Changes to a minibinder against a DUF3168 protein

The target is a DUF3168 domain-containing protein from an Omnitrophica bacterium, possibly just one domain of it. Its site consists of strands and adjoining loops.

Target sequence: MSDSSDVDAAVVTKLSGDATLMALMTDGVFMDISASGETKFVIVSQMAHEDDYVFDGRVWETFTYLIKAVDRSTSGATVKTAAARIDTLLQDVALTITGYGHLLTRRTERVRYTEVDSVDQDIRWQHRGGMYQVVVAPTS

Starting binder, 93 residues: DDLEEFKELKKKFKELVEEDDDDAEEVFAELAELAEKTKDKEIREMFVELVEEIANYNNRFMEILLEFAKEYKDEVFAEAIEAYANKQIKLNQ

Backbone model:
């Protein structure tokens, strides 16, 4: 029987296993929160998990993730490149997911903003990525 | 004859996919529509088999299939989705 943590793992593994993305986001991929001191990383946050019922109790599941590159910089250049790479890795690309057949991954929204650091107002954090839906069917 | 129409559309679909032709998505939608409208079990089984076969390609046609499944609550689409998912698991092992 499948667990939603397996879908999380598939997404993280897909991103963290890509040398091009990791060269841009040198501190790695994190669920929800990065470690202290990290300045170039990808955040993956599961925002929703829904069951869709089609016929007589048969279902597929849709997971919605916020996936964004984060960089401590006054420039958005690195996160722009990293977000494009994330999209290449995920949009319409098959994932290997324990306990699920992968049906579809697609970006449904783009996310972009600059954050002023809460302690040092000369520090800027660039955020860029998207909302991604991962659609899966549990194995019978 | 719905069976002959389905076979001709299936042939056209496969040719368009081989040629990487953008019209393939439109023909796939026609196949799905015919499978939904018919009571012919052979046509429905052929559609499910076709969906299982396209699991060898990227998720190109899955968005269309999911849209049909949501709009039409017909077992043919549930069976097709299940076949696709099971094939994807086998391909990734």
């Amino acid at each position: 029987m499948s667990d939603s943590s397996d879908v999380d793992a598939a997404v993280v593994t897909k991103l963290s296993g890509d040398a091009t993305l990791m060269a841009l986001m040198t501190d790695g991929v994190f669920m929800d929160i990065s470690a202290s001191g990290e300045t170039k990383f990808v955040i993956v946050s599961q925002m929703a998990h829904e069951d869709d019922y089609v016929f007589d109790g048969r279902v597929w599941e849709t997971f919605t993730y916020l996936i964004k590159a984060v960089d401590r910089s006054t420039s958005g250049a690195t996160v722009k490149t990293a977000a494009a790479r994330i999209d290449t890795l995920l949009q319409d690309v098959a994932l290997t997911i324990t306990g699920y057949g992968h049906l579809l991954t697609r970006r449904t929204e783009r996310v972009r903003y600059t954050e002023v650091d809460s302690v040092d107002q000369d520090i800027r954090w660039q955020h860029r990525g998207g909302m991604y839906q991962v659609v899966v069917a549990p194995t019978s | 004859d719905d069976l002959e129409e389905f076979k001709e559309l299936k042939k056209k679909f496969k040719e368009l996919v081989e040629e990487d032709d953008d019209d393939a998505e439109e023909v796939f939608a026609e196949l799905a529509e015919l499978a939904e409208k018919t009571k012919d079990k052979e046509i429905r089984e052929m559609f499910v088999e076709l969906v299982e076969e396209i699991a060898n390609y990227n998720n190109r046609f899955m968005e269309i299939l999911l849209e049909f499944a949501k709009e039409y609550k017909d077992e043919v689409f549930a069976e097709a989705i299940e076949a696709y998912a099971n094939k994807q698991i086998k391909l990734n092992q």

The binder meets the site mainly through helices 4 and 5. Nothing here is measured: all structures and binding outcomes are computed predictions. Changes are always in the binder, and each mutant is compared with the parent, the best design so far.

1. With glutamine in place of Glu82 and phenylalanine in place of Tyr84, the mutant ranks better and becomes the parent. Position 82 gives up a salt bridge to target Arg58 and grazes Pro138, while ring 84 stays against target Leu103. Shedding the hydroxyl may suit that nonpolar neighbour, though neither change is tested alone.

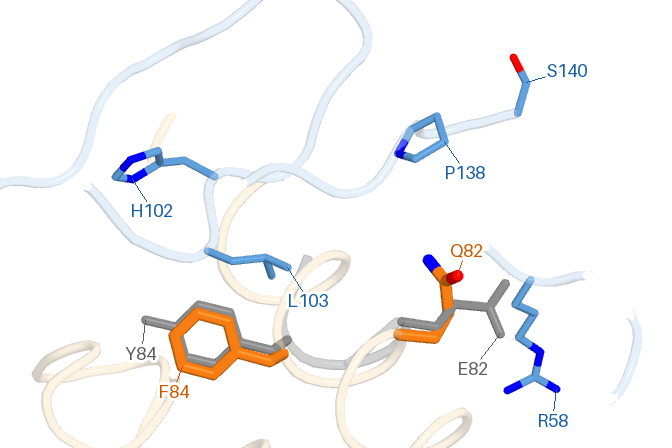
Gln82 and Phe84 near target Arg58, Leu103 and Pro138, with old side chains gray, new ones orange and target residues blue. The close-ups each come from a single predicted structure, whose polar contacts are dashed; the text goes by what most predictions agree on, which may be fewer bonds.

2. Threonine in place of Lys70 and methionine in place of Ile81 rank far worse, with no reliable placement of the binder. In the parent, Lys70 pairs with target Asp52 and lies against Trp60, while Ile81 touches target Trp60 and Leu103. Either change could disturb the packing around the tryptophan.

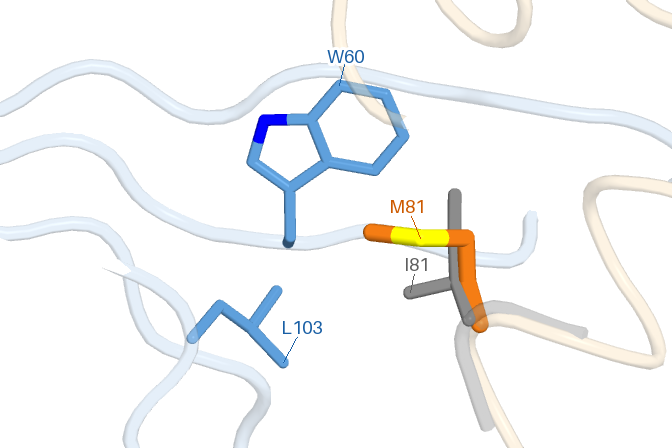
Methionine in place of Ile81, with target Trp60 and Leu103.

3. Asparagine in place of Met62 and valine in place of Ala78 leave the ranking about level, so the parent stays. Asn62 loses target Leu104 but hydrogen-bonds to the Leu103 backbone, and Val78 reaches target Arg58 as well as Val54. Gains and losses may cancel.

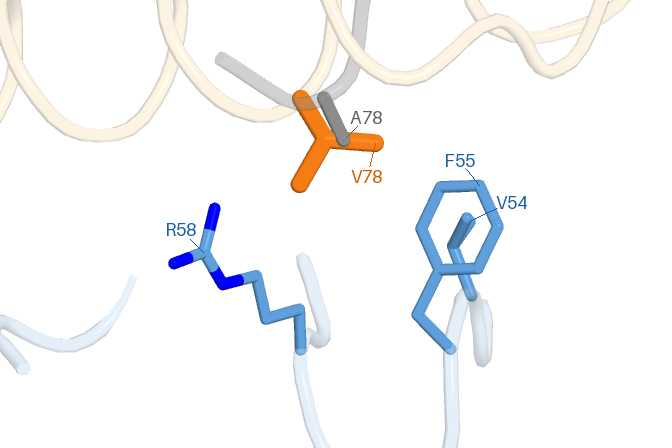
Valine in place of Ala78, with target Val54 and Arg58.

4. The mutant with phenylalanine in place of Leu66 and tyrosine in place of Lys70 ranks far worse, and its binding mode is uncertain. Both original side chains rest on target Trp60, where two added rings may be too bulky. Lysine's charge for target Asp52 also goes.

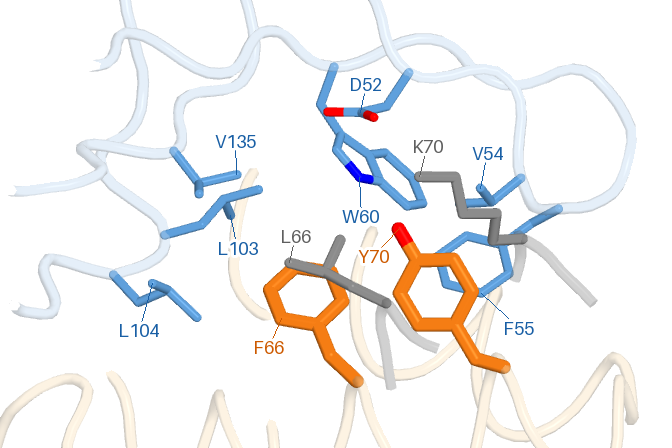
Phe66 and Tyr70 in place of leucine and lysine, with target Asp52 and Trp60.

5. Leucine in place of Ala69, with tyrosine in place of Asn92, ranks worse and yields no dependable model of the complex. Ala69 sits against target Trp60, whereas Asn92 only brushes target Leu95 and Thr96. Crowding of the tryptophan is one possible cause.

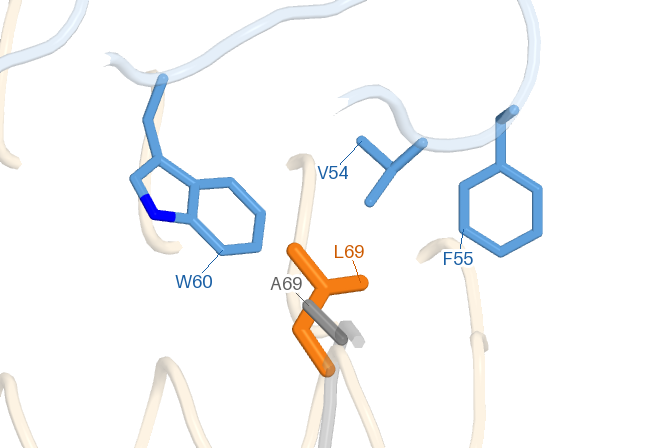
Leucine in place of Ala69, with target Val54, Phe55 and Trp60.

6. With alanine in place of Ile89 and glutamate in place of Lys90, the mutant ranks far better, and both changes carry forward. Position 89 goes from close to light contact with target Tyr100, Gly101 and Thr139; neither residue at 90 holds a steady contact. Binder Asn86 gains hydrogen bonds to target Ser140, and binder Gln88 to the His102 backbone. Less bulk may let helix 5 settle closer, although the charge reversal could contribute.

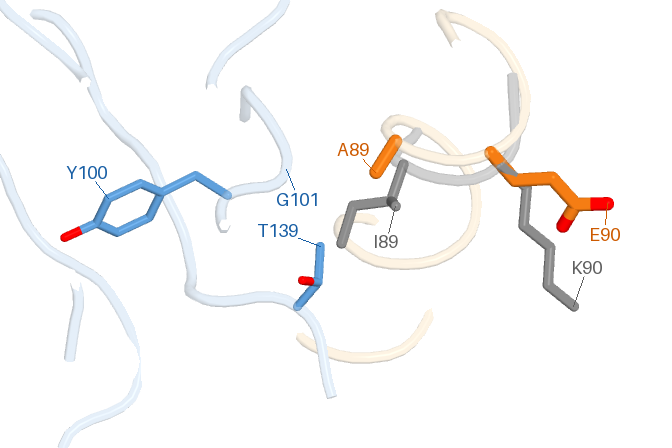
Ala89 and Glu90 in place of isoleucine and lysine, with target Tyr100, Gly101 and Thr139.

7. Methionine in place of Gln82 and glutamine in place of Asn86 rank worse. Hydrogen bonds to the target's Pro138 backbone and Ser140 give way to Met82 lying against Ala137 and Gln86 skimming Thr139. Binder Gln88 also loses target His102. This edge seems to favor polar groups of the right reach.

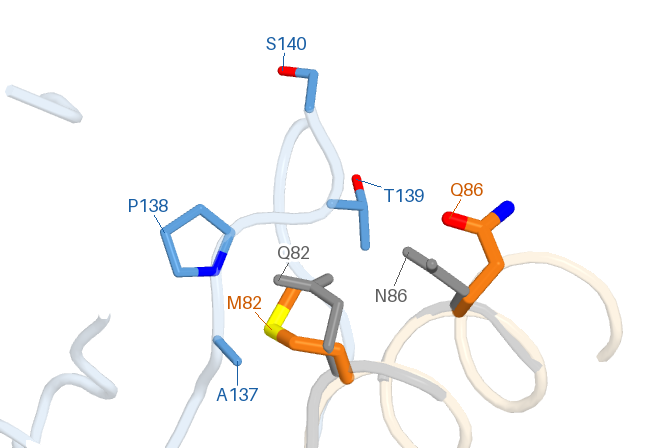
Met82 and Gln86 in place of glutamine and asparagine, with target Ala137 through Ser140.

8. A mutant carrying methionine in place of Leu66 and histidine in place of Gln88 ranks worse. Met66 keeps target Trp60 but trades Leu104 for Val135. His88 retains the bond to the target's His102 backbone and adds contact with Ala94. The contacts do not clearly explain the drop.

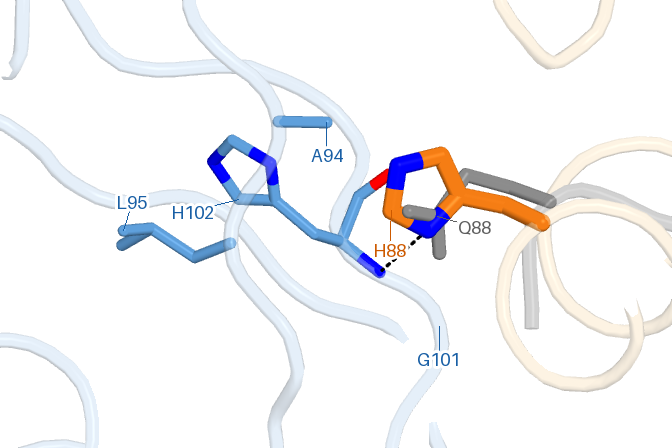
Histidine in place of Gln88, with target Ala94 and His102.

9. Phenylalanine in place of Lys70 and alanine in place of Asp74 rank about the same as the parent, which is kept. Contact between position 70 and target Trp60 becomes faint, and loop position 74 remains marginal to target Val54. Lysine therefore seems dispensable, hinting that the changes at 81 and 66 matter in mutants 2 and 4.

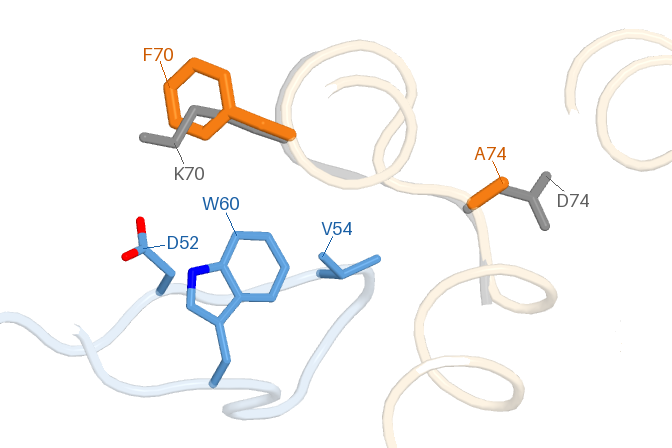
Phe70 and Ala74 in place of lysine and aspartate, with target Asp52, Val54 and Trp60.

10. With asparagine in place of Glu63 and tyrosine in place of Gln88, the design ranks far worse. The salt bridge from 63 to target Arg106 becomes a hydrogen bond, with added Leu104 contact. Tyr88 lies against target Ala94 and His102 but lacks glutamine's backbone bond, a plausible part of the cost.

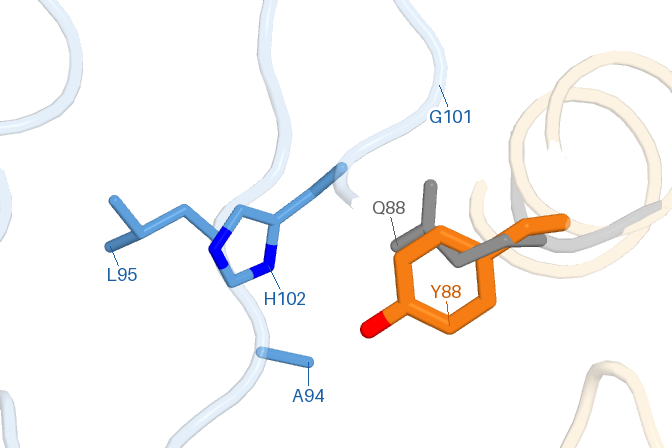
Tyrosine in place of Gln88, with target Ala94 and His102.

11. Alanine in place of Ile43 and lysine in place of Asp74 rank worse. Position 43, in helix 3, has no lasting target contact, and 74 only grazes target Val54 and Phe55, before and after. Binder Lys70 gains a salt bridge to target Asp52, but binder Gln88 loses His102. The effect may be indirect, perhaps through the binder's own packing.

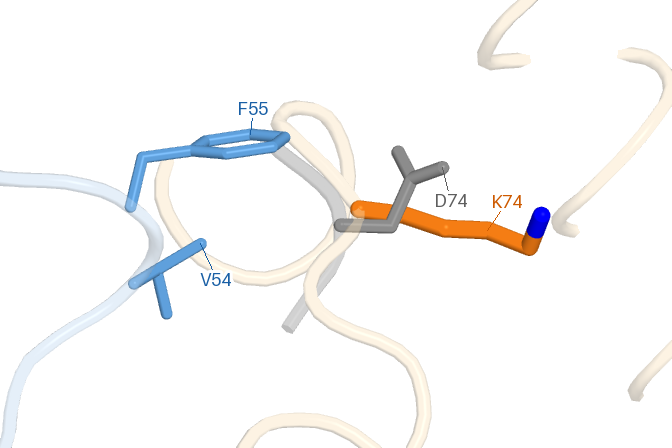
Lysine in place of Asp74, with target Val54 and Phe55.

12. The pairing of leucine in place of Met62 and tyrosine in place of Gln82 ranks far worse. Leu62 keeps target Leu103 but loses Leu104, a loss that mutant 3 tolerates. Tyr82 no longer bonds to the target's Pro138 backbone, and binder Gln88 loses its bond to His102. The missing hydrogen bonds may be the greater cost.

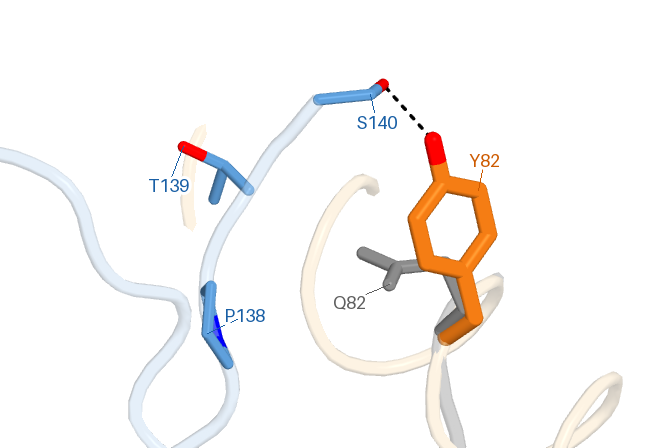
Tyrosine in place of Gln82, with target Pro138, Thr139 and Ser140.

13. Glutamate in place of Gln82, with serine in place of Ala85, ranks far worse. Glu82 exchanges the target's Pro138 backbone for Arg58 and Ser140. Ser85 bonds to the target backbone at Gly101, where alanine simply rests, and at Ala137. Binder Asn92 loses its backbone bond to target Thr96. The new polar contacts may not repay the cost of shedding water.

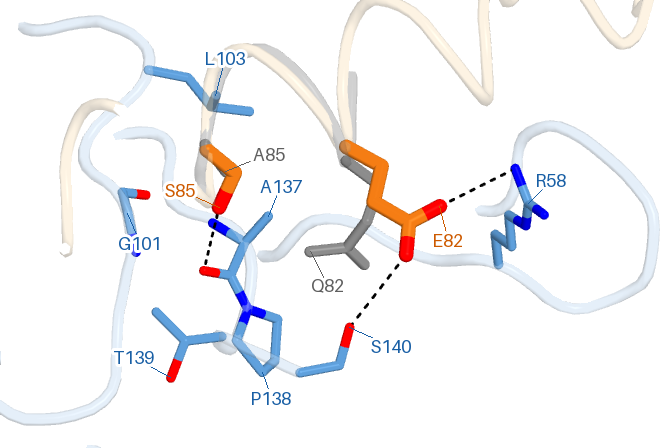
Ser85 and Glu82 in place of alanine and glutamine, with target Arg58, Gly101, Ala137 and Ser140.

14. With arginine in place of Ala69 and phenylalanine in place of Ala89, the mutant ranks far worse. Arg69 keeps target Trp60, adds Val54 and pairs with Asp56, while Phe89 presses on target Tyr100 and Thr139. Binder Ala78 loses target Val54, and binder Gln88 loses His102. The larger side chains may prop the helices away.

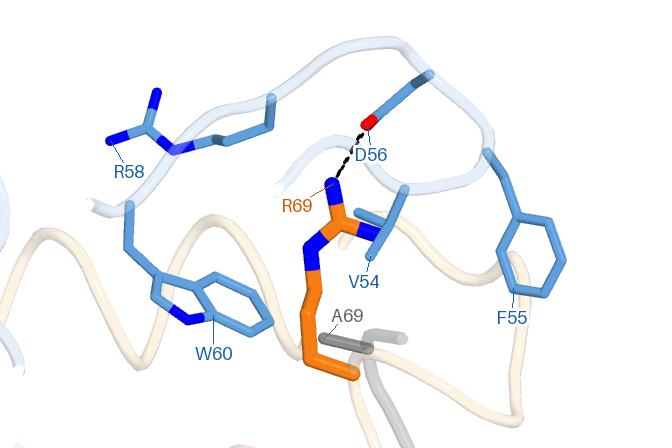
Arginine in place of Ala69, with target Val54, Asp56 and Trp60.

15. Lysine in place of Asn56 and leucine in place of Glu63 rank better, giving a new parent. Position 56, in helix 3, makes no steady target contact either way. Leu63 replaces the salt bridge to target Arg106 with packing against Leu104 and Arg106. Nonpolar contact may be worth more here than charge pairing, though Lys56 could help indirectly.

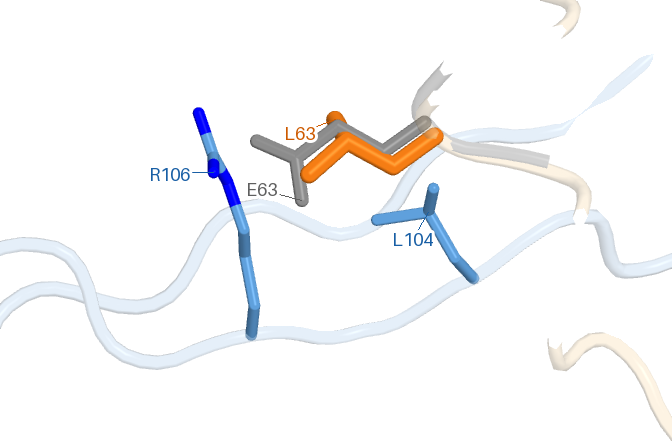
Leucine in place of Glu63, with target Leu104 and Arg106.

16. Phenylalanine in place of Asp74 and aspartate in place of Glu75 rank worse. Phe74 only skims target Val54 and Phe55, while position 75 goes from light to closer contact with Phe55. Binder Asn59 and Lys73 lose hydrogen bonds to the target backbone at Leu103 and Tyr53, respectively, which may outweigh the added packing.

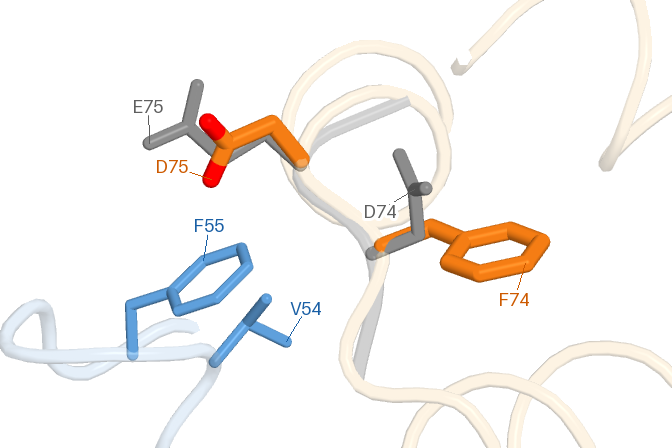
Asp75 and Phe74 in place of glutamate and aspartate, with target Val54 and Phe55.

17. The mutant with methionine in place of Leu66 and glutamine in place of Ala85 ranks far worse, and cannot be positioned with confidence. In the parent, Leu66 meets target Trp60 and Ala85 meets target Gly101. Met66 still allows a modelled interface in mutant 8, so a lack of room for glutamine is the likelier cause.

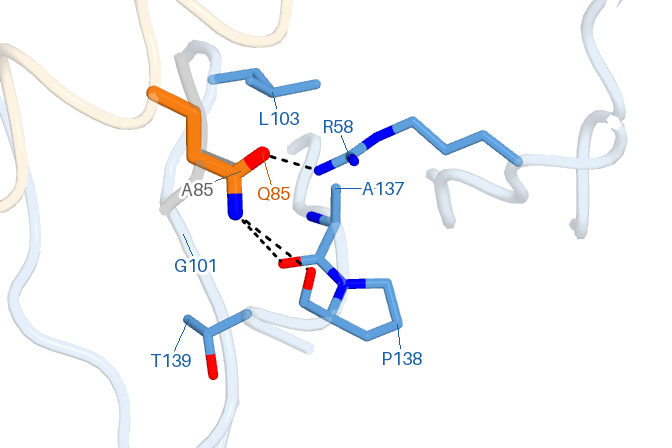
Glutamine in place of Ala85, with target Gly101, Leu103 and Ala137.

The best design is mutant 15, carrying Lys56, Leu63, Gln82, Phe84, Ala89 and Glu90. It ranks far better than the start, and its interface is predicted with confidence.

Final sequence: DDLEEFKELKKKFKELVEEDDDDAEEVFAELAELAEKTKDKEIREMFVELVEEIAKYNNRFMLILLEFAKEYKDEVFAEAIQAFANKQAELNQ

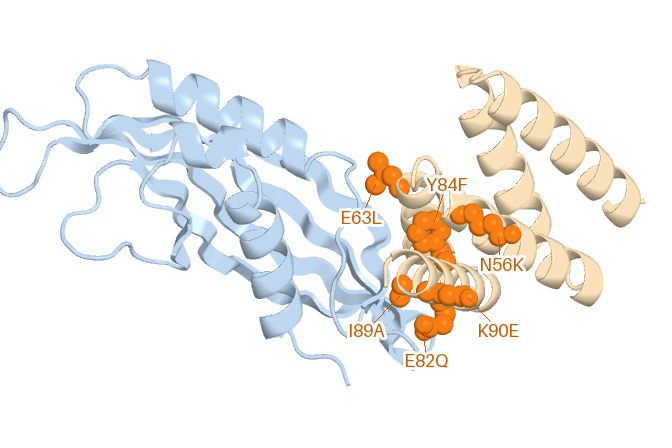
The final complex, with the target pale blue, the binder pale orange and side chains that differ from the start as orange spheres.

The predictions favor nonpolar cover for the target's Trp60, Leu103 and Leu104, supplied by binder Met62, Leu63, Leu66, Ala69, Ile81 and Phe84. They favor alanine at binder positions 85 and 89, facing the target around Gly101. Around this packing they favor neutral amides: binder Asn59, Gln82 and Gln88 bond to the target backbone at Leu103, Pro138 and His102, respectively, and binder Asn86 bonds to Ser140.

Since changes come in pairs, single-position preferences remain inferences. The predictions argue against enlarging the alanines at binder positions 69, 85 and 89, replacing Leu66 or Gln82, or putting a ring at 88. They also discourage chasing salt bridges or extra contacts at the expense of the existing backbone hydrogen bonds.